Biochemist: The target is a LytR/AlgR family response regulator transcription factor from uncultured Acetatifactor sp.

Target sequence: MDYRIAVCDDEQIFIDRIRQILLDCEIRGFMDSRQLLQAVEAGERYDVIFLDIAMPGLDGIGLAREIRETDEDVVIVFVTSRTL

Starting antibody Fv: VH: EVKLQQSGAELARPGTSVKLSCKASGYISDYLLVQWIKQRPGQGLEWIGAVLPADNKTRFSQKFKGKATLTADKSSSTAYMQLSSLSSEDSAVYFCARWVYNPDYDSPTLKSYWGQGTSVTVSA VL: DIVMTQSQKFMSTSIGDRVSITCKASQNIGNSLAWYQQKPGQSPKLLIYSASTRHTGVPDRFIGSESGTDFTLTISNMQSEDLADYFCQQYKHRERAFGAGTKLELK

Modelled complex:
Amino acid sequence: MDYRIAVCDDEQIFIDRIRQILLDCEIRGFMDSRQLLQAVEAGERYDVIFLDIAMPGLDGIGLAREIRETDEDVVIVFVTSRTL
Amino acid sequence: EVKLQQSGAELARPGTSVKLSCKASGYISDYLLVQWIKQRPGQGLEWIGAVLPADNKTRFSQKFKGKATLTADKSSSTAYMQLSSLSSEDSAVYFCARWVYNPDYDSPTLKSYWGQGTSVTVSA
Amino acid sequence: DIVMTQSQKFMSTSIGDRVSITCKASQNIGNSLAWYQQKPGQSPKLLIYSASTRHTGVPDRFIGSESGTDFTLTISNMQSEDLADYFCQQYKHRERAFGAGTKLELK
């Protein structure tokens, strides 16, 4: 079964590293936290969302809180550049 | 081009059920919600609920819990709404709708697709 | 549930006028607010999303704005084709409530 995954990090290199780790998954990368939020609020859904904590503007903790207002089911995994 | 084609008009008796359909022509992801909206004659729009075709998970406005049942069939690109225990209050046009958000760092877009509506008339 | 209030059910206007239609959310929804136009016998048409972003093909005379939980759709230089019903919808919360609608009519 193919999982649909979103990755949100303001640095492309970390998105690319997650793609390298998860080769068998459909991965959609977002460098702007508000664009991921708008996609989810518009009705787009993912099996797992990876969020970098330290992002400018709406950070990963804030983004997760906002996502939960419209999607209570998605698995949210927080990542940092040090753990990749 | 994506279009949402809804099933034809329904005439029903009180206390019965009807099942409405909404079929996508063209490609649209199973990971995008299908929304359902009610409009009684001369009245406003009421959001009923939504279903995700990928896993059939649903959510409903509080008013429509127990009234509406939502399902989706990925293989036919068709979503369904069943209305139960019909009364005159259920006489309305029912729409399905889907949003498609296309991210772009400079120029994100959102498209809104609506079905043509299905009229349901409940009369004794 | 979040209640969306459109306090004016009817608004009378003239061609060329500036018209403002209001919508108030019962709680904070950020900018997750859409405006729709609906003409008799038609499906609703998306005009504005994210409170102020025009949907593709919508004329620039349609202007969405927000202040806290108050949202406004302004039509500058109203045209005859703008006579329609207008609805707001919040989509911040999983229950995506509509306002009751505002009908725009000629004087």

Structural biologist: The structures and binding outcomes here are all computed, with no measurements behind them.

Biochemist: Numbering runs sequentially along each chain, with H: for heavy, L: for light and no prefix for the target. H:Y105 in CDR-H3 rests against M31. Is the H:Y105M variant predicted to bind more tightly than the starting sequence?

Structural biologist: No, about as tightly in the prediction. Methionine lies against D32 instead, which suggests that the ring's contact with M31 is replaceable. The starting Fv remains the parent sequence.

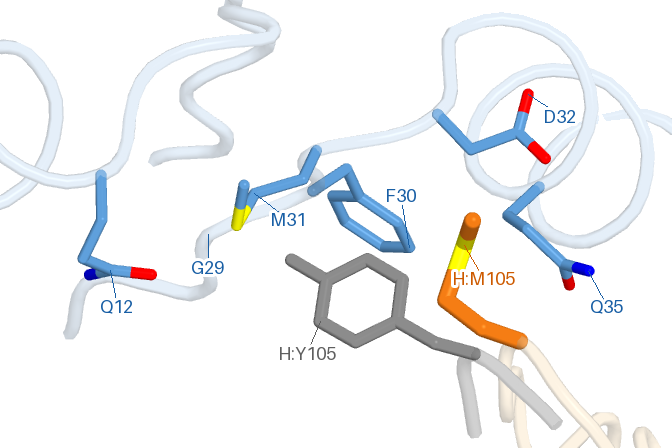
H:Y105M, with the old side chain gray, the new one orange and target residues, including M31, D32 and Q35, blue. Each close-up shows one of several predicted models, with close polar atoms joined by dashes; some don't hold up in repeat predictions, and the text doesn't count them.

Biochemist: H:Y105W/H:L110V changes that tyrosine along with a CDR-H3 leucine that grazes A42. Which ranks as the stronger predicted binder, this design or the parent sequence?

Structural biologist: Neither; they look equivalent, so the parent sequence stays. Tryptophan only brushes Q35, valine makes no lasting contact, and H:L33 picks up R45. Neither substituted position seems to contribute much.

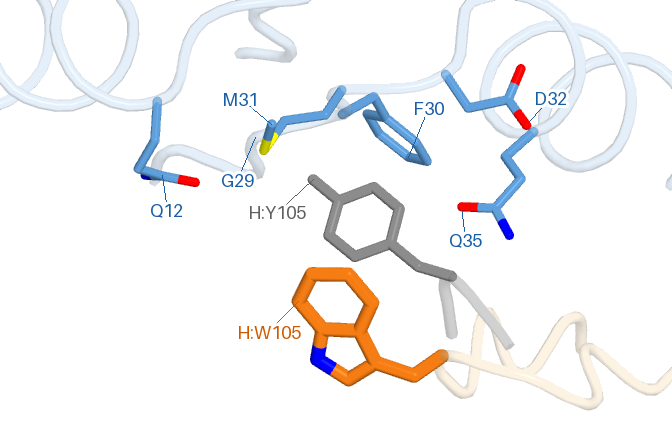
H:Y105W, shown with target residues Q12, M31 and Q35.

Biochemist: H:Y31 in CDR-H1 lies against R4, R45 and D47, hydrogen bonds to D47, and pairs its backbone with that of R45. Is H:Y31Q predicted to bind more strongly?

Structural biologist: No, it is predicted to bind far more weakly. No reliable pose emerges, so its contacts are unknown. Glutamine can hydrogen bond, but probably cannot replace a broad ring lying against the two arginines.

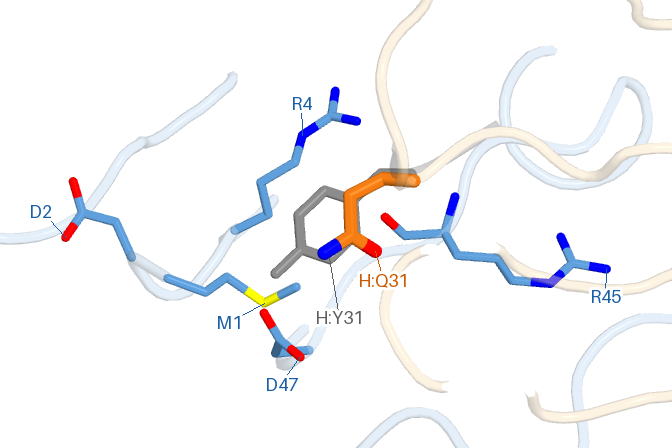
H:Y31Q, shown with target residues R4, R45 and D47.

Biochemist: Back at the tyrosine beside M31, does H:Y105L make this a weaker binder in the model?

Structural biologist: No, predicted binding is essentially unchanged, and the substitution is not kept. Leucine just skims Q35. With methionine, tryptophan and leucine all comparable to tyrosine, this position appears tolerant, at least of sizeable hydrophobic residues.

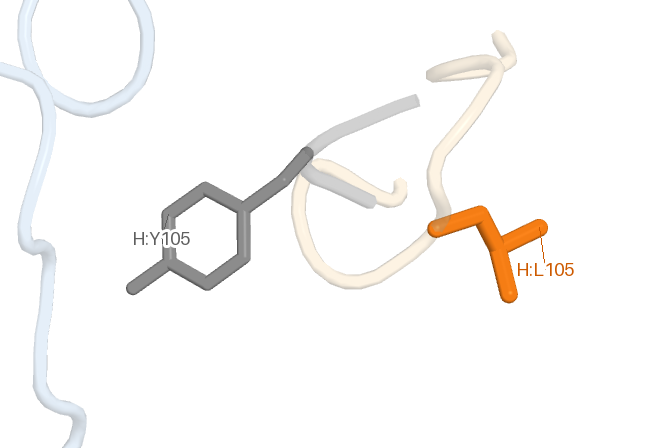
H:Y105L, with the earlier binder laid onto the new pose and no target residue near enough to draw.

Biochemist: H:L33 in CDR-H1 touches G43 and shares a backbone hydrogen bond with it, while H:R59 in CDR-H2 sits near the like-charged R45. Does H:L33G/H:R59F raise, lower or preserve predicted binding?

Structural biologist: It lowers it sharply, leaving no dependable model of the complex. Any relief of charge repulsion is apparently outweighed. Glycine may loosen the backbone pairing and forfeit packing, or phenylalanine may fit poorly; this design cannot separate the two.

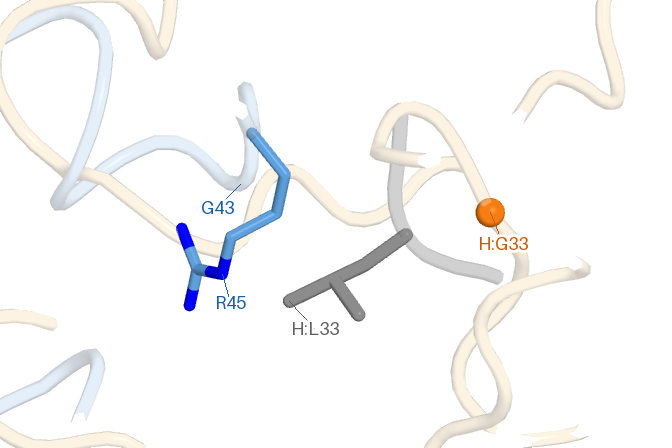
H:L33G with target residues G43 and R45, the variant laid onto the earlier design's pose.

Biochemist: H:Y31E puts an acid in place of the ring that meets R4, R45 and D47. Is it expected to improve binding, or is it a liability?

Structural biologist: It's a severe predicted liability, and the Fv cannot be placed with confidence. The arginines might seem to invite a negative charge, but D47 is there too. Since neutral glutamine also fares badly, losing the ring is the likelier shared cause.

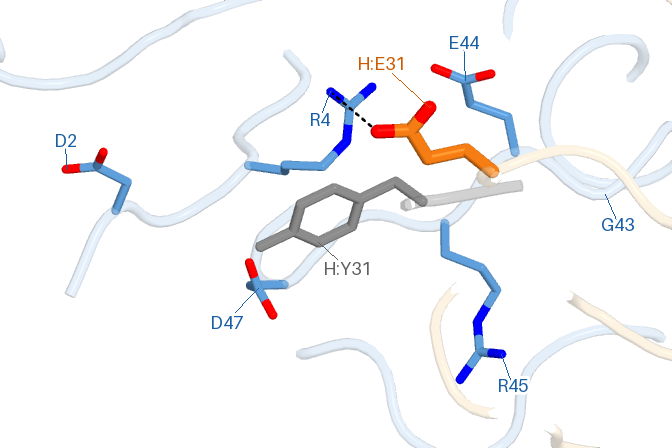
H:Y31E, shown with target residues R4, E44, R45 and D47.

Biochemist: Next door in CDR-H1, H:L32 leans on E44. Does the modelled H:L32N variant bind more tightly than the parent sequence does?

Structural biologist: Yes, it is predicted to bind more tightly. Asparagine hydrogen bonds to E44, and an amide plausibly suits that carboxylate better than a hydrocarbon does. Elsewhere, H:Y101 gains a backbone hydrogen bond to E44 and contact with A42, and H:K57 reaches D73. This design becomes the parent sequence.

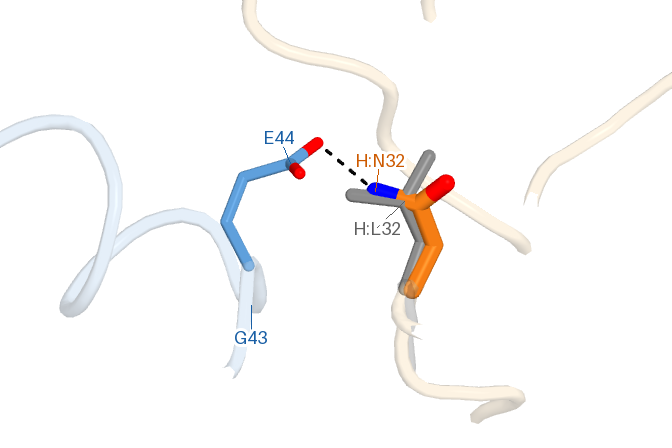
H:L32N, shown with target residues G43 and E44.

Biochemist: L:K92 in CDR-L3 forms salt bridges with E41 and E66. Rank L:K92G against the parent sequence: which is predicted to bind more strongly?

Structural biologist: The parent sequence, by a wide computed margin. The variant has no trustworthy pose. Glycine removes a positive charge linking two helical glutamates and makes the loop more flexible, and either effect could matter.

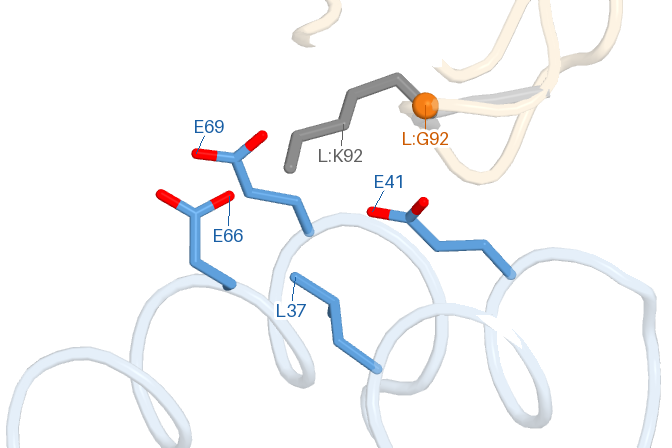
L:K92G with target residues E41, E66 and E69, the variant laid onto the earlier design's pose.

Biochemist: L:S50 in CDR-L2 now only grazes Q38, and L:Y91 in CDR-L3 rests on E41. Is L:S50A/L:Y91W predicted to bind more strongly?

Structural biologist: Yes, it appears stronger in the model, and both substitutions are carried forward. Alanine sits against Q38, and tryptophan covers A42 as well as E41. H:Q35 gains a hydrogen bond to the A42 backbone, and L:K92 trades its E41 salt bridge for contact with E69, while H:K57 leaves D73 and H:Y101 leaves A42. A closer fit along this helix may explain the gain, though neither substitution can be credited alone.

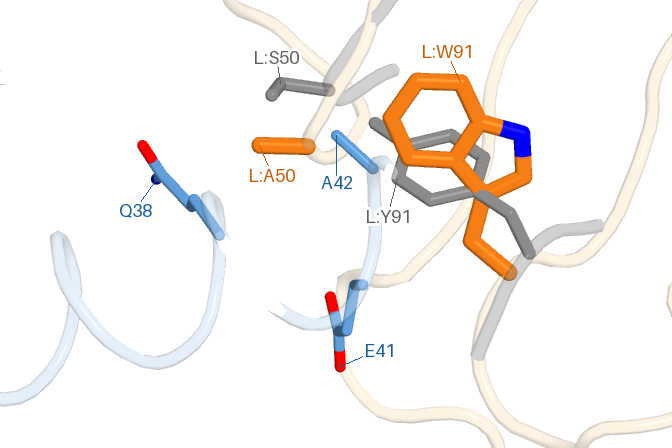
L:S50A/L:Y91W, shown with target residues Q38, E41 and A42.

Biochemist: H:L33 pairs with the G43 backbone and touches G43 and R45, while H:W99 in CDR-H3 contacts A42. Does H:L33W/H:W99I make a weaker predicted binder?

Structural biologist: Yes, weaker by prediction. H:W33 keeps the G43 interactions but loses R45, and isoleucine still meets A42. H:Q35 loses its bond to A42, and L:R94 leaves T70. New salt bridges from H:K57 to D73 and L:K92 to E41, plus a hydrogen bond from H:R59 to the T70 backbone, apparently fail to compensate. Tryptophan may fit poorly beside R45, but its effect is not isolated.

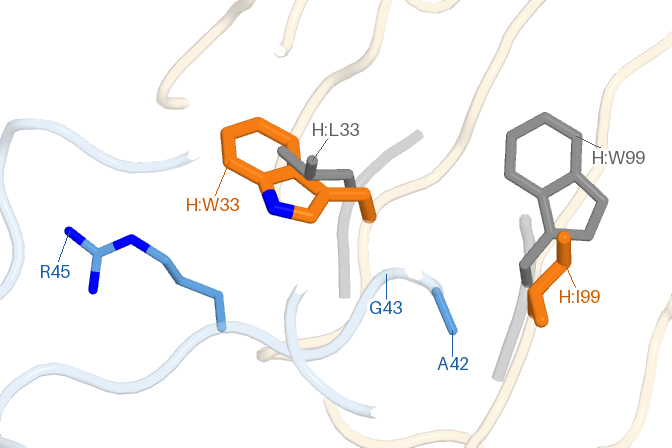
H:L33W/H:W99I, shown with target residues A42, G43 and R45.

Biochemist: H:Y31G removes the side chain lying against R4, R45 and D47 altogether. Does that raise, lower or preserve computed binding?

Structural biologist: It lowers it. The backbone hydrogen bond with R45 survives, but the packing and the D47 bond vanish, again pointing to the tyrosine side chain. The contacts don't explain why the drop is milder than with glutamine or glutamate, and the parent sequence differs too.

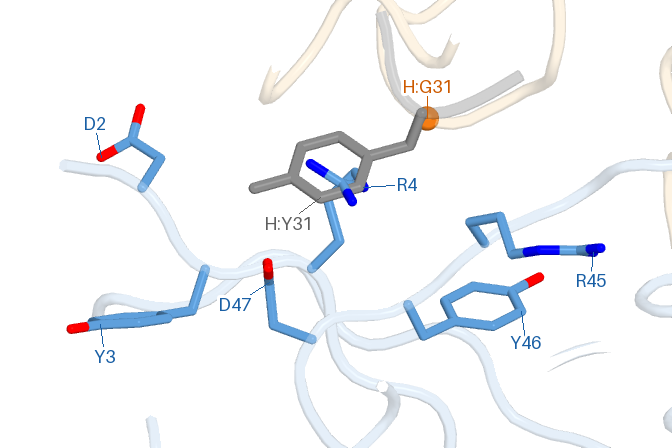
H:Y31G, shown with target residues R4, R45, Y46 and D47.

Biochemist: L:A50 sits against Q38. Is L:A50N expected to improve binding, or is it a liability?

Structural biologist: It's a predicted liability. Asparagine keeps the contact and even adds a hydrogen bond to Q38, so contacts alone don't account for it. Perhaps accommodating a larger amide and stripping away its water costs more than the bond returns.

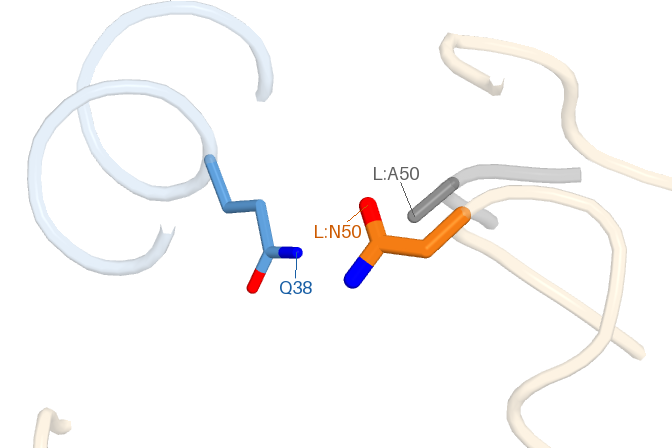
L:A50N, shown with target residue Q38.

Biochemist: H:Y101 in CDR-H3 lies on Q38 and A39 and hydrogen bonds to Q38 and, through its backbone, E44. L:W91 covers E41 and A42. Is H:Y101N/L:W91E predicted to bind more tightly than the parent sequence?

Structural biologist: No, far less tightly, with no credible pose in the prediction. Two aromatic rings disappear from the same target helix, and a negative charge is introduced where it could repel E41. Either substitution might be responsible.

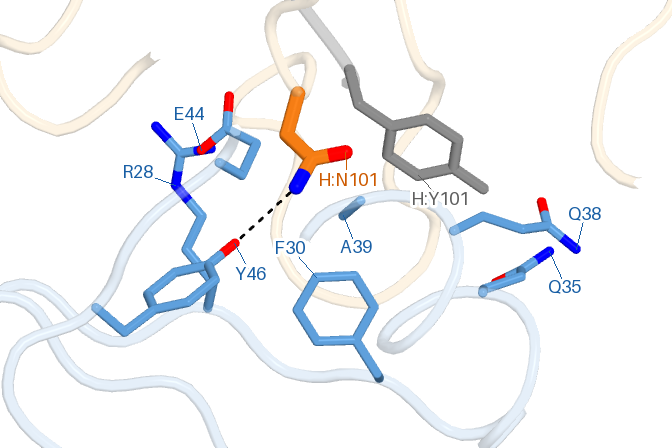
H:Y101N, shown with target residues Q35, Q38, A39 and E44.

Biochemist: H:Y101D changes only the tyrosine on Q38 and A39. Which ranks as the stronger predicted binder, variant or parent sequence?

Structural biologist: The parent sequence is predicted to be much stronger, and the variant's placement is uncertain. This time H:101 is isolated. Aspartate probably covers too little of the helix, and it would bring a negative charge near E44.

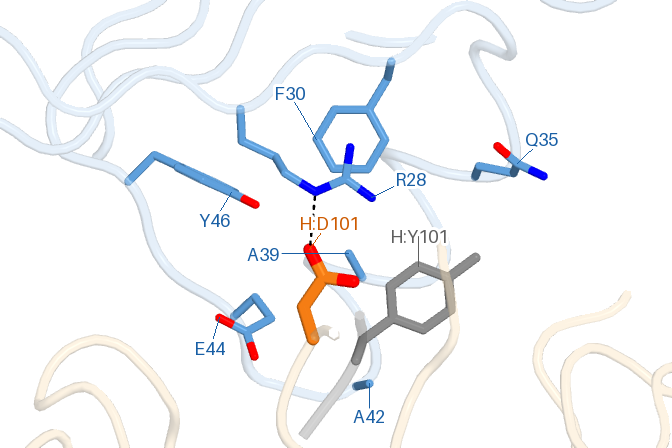
H:Y101D, shown with target residues Q35, A39, A42 and E44.

Biochemist: H:L33F/H:V100L alters the leucine against G43 and R45, plus a CDR-H3 valine that brushes E44. Is it predicted to bind more strongly?

Structural biologist: No, it appears far weaker, and the model gives no reliable contacts. Both side chains grow, so crowding against the target loop from G43 to R45 is plausible, though I can't assign it to either one.

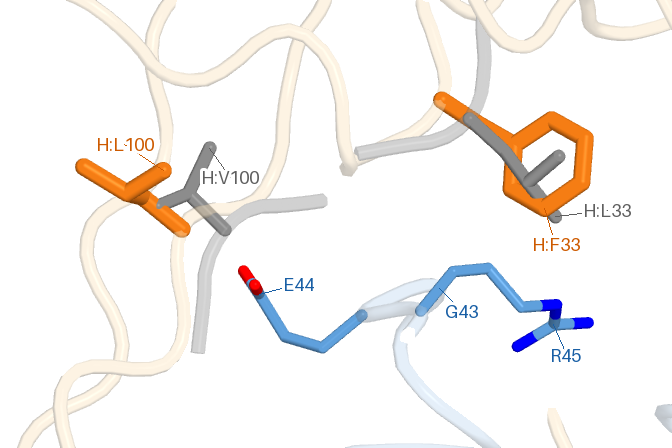
H:L33F/H:V100L, shown with target residues G43, E44 and R45.

Biochemist: H:L33I/L:R96K changes that same leucine and a CDR-L3 arginine that hydrogen bonds to the E41 backbone. Does it weaken predicted binding?

Structural biologist: Yes, it comes out weaker. Both new residues retain the old contacts, and lysine adds a hydrogen bond to T70. H:K57 gains packing and a salt bridge with D73, while H:Q35 loses A42 and L:K92 loses E69. These exchanges offer no clear explanation; subtle differences in shape may matter.

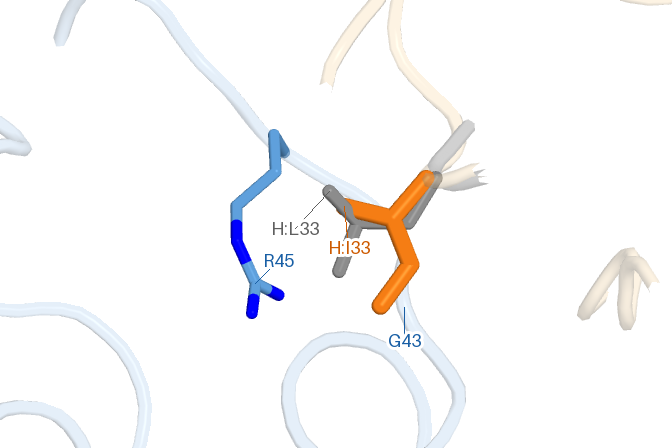
H:L33I, shown with target residues G43 and R45.

Biochemist: H:W99 contacts A42, and L:R94 in CDR-L3 rests on T70 and forms a salt bridge with E72. Does H:W99I/L:R94H raise, lower or preserve predicted binding?

Structural biologist: It raises it, making this the new parent sequence. Isoleucine keeps the A42 contact, while histidine only skims E69 and T70. H:R59 gains a salt bridge with D73, and H:Q35 loses its bond to A42. Smaller side chains may let the Fv settle differently, but neither is tested alone. H:W99I also appears in the unfavorable design with H:L33W, which casts more suspicion on that tryptophan.

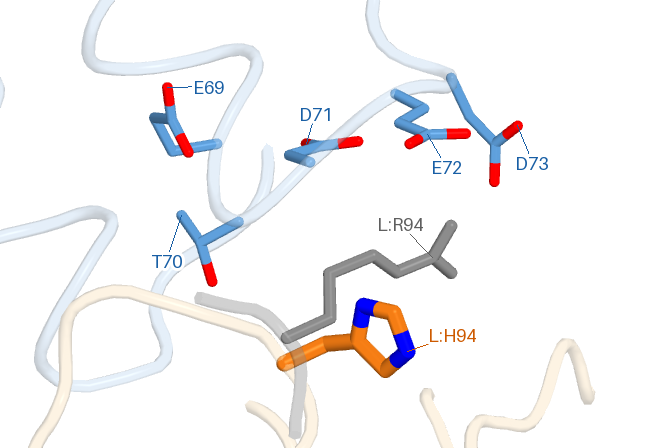
L:R94H, shown with target residues E69, T70, E72 and D73.

Biochemist: H:Y31 retains its contacts with R4, R45 and D47 and now has a backbone hydrogen bond to R4. The framework residue L:Y49 grazes Q38. Is H:Y31L/L:Y49K expected to improve binding, or is it a liability?

Structural biologist: It's a large predicted liability, with no convincing pose. Lysine may contribute, but the result fits the other replacements at H:31: leucine supplies neither the flat ring nor the hydroxyl.

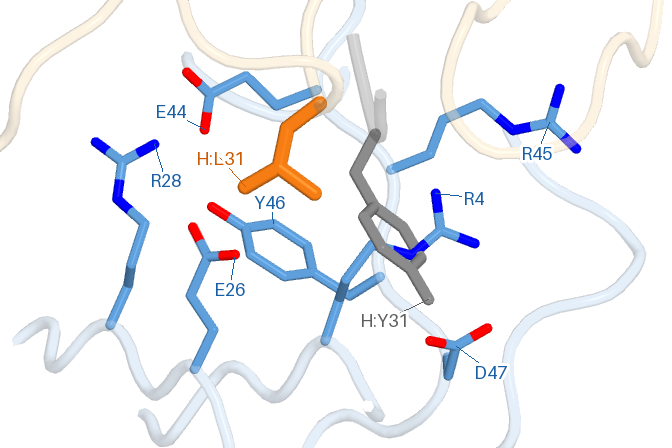
H:Y31L, shown with target residues R4, R45 and D47.

Biochemist: Which design comes out best overall?

Structural biologist: The one carrying H:L32N/H:W99I/L:S50A/L:Y91W/L:R94H. It is predicted to bind far better than the starting Fv, and its interface is modelled with confidence.

Its sequence is: VH: EVKLQQSGAELARPGTSVKLSCKASGYISDYNLVQWIKQRPGQGLEWIGAVLPADNKTRFSQKFKGKATLTADKSSSTAYMQLSSLSSEDSAVYFCARIVYNPDYDSPTLKSYWGQGTSVTVSA VL: DIVMTQSQKFMSTSIGDRVSITCKASQNIGNSLAWYQQKPGQSPKLLIYAASTRHTGVPDRFIGSESGTDFTLTISNMQSEDLADYFCQQWKHHERAFGAGTKLELK

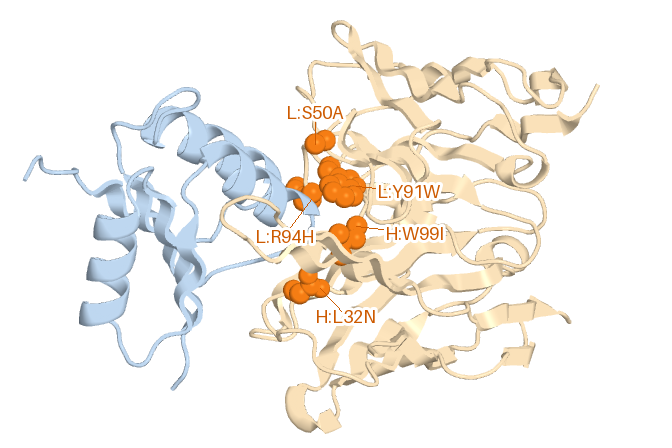
The whole final complex, with the target pale blue, the binder pale orange and side chains that differ from the start as orange spheres.

Biochemist: So what does this target want from a binder?

Structural biologist: The predictions favor a CDR-H1 whose backbone pairs with G43 and R45, with tyrosine at H:31 against R4, R45 and D47, and asparagine at H:32 bonding to E44. Leucine looks safest at H:33, although every replacement there comes with a second substitution.

Along the helix from Q35 to A42, they favor tyrosine at H:101 and the combination of tryptophan at L:91 with a small alanine at L:50. The acidic patch around E66 suits a positive lysine at L:92. Isoleucine at H:99 and histidine at L:94 are favored as a pair, while H:105 accepts several large hydrophobic side chains.

They disfavor removing the rings at H:31 and H:101, especially for acids, as well as glycine at L:92, asparagine at L:50 and probably extra bulk beside G43. An added hydrogen bond or salt bridge does not by itself mean better predicted binding; the favored designs keep the aromatic packing and backbone pairing, and match polar groups to the target around them.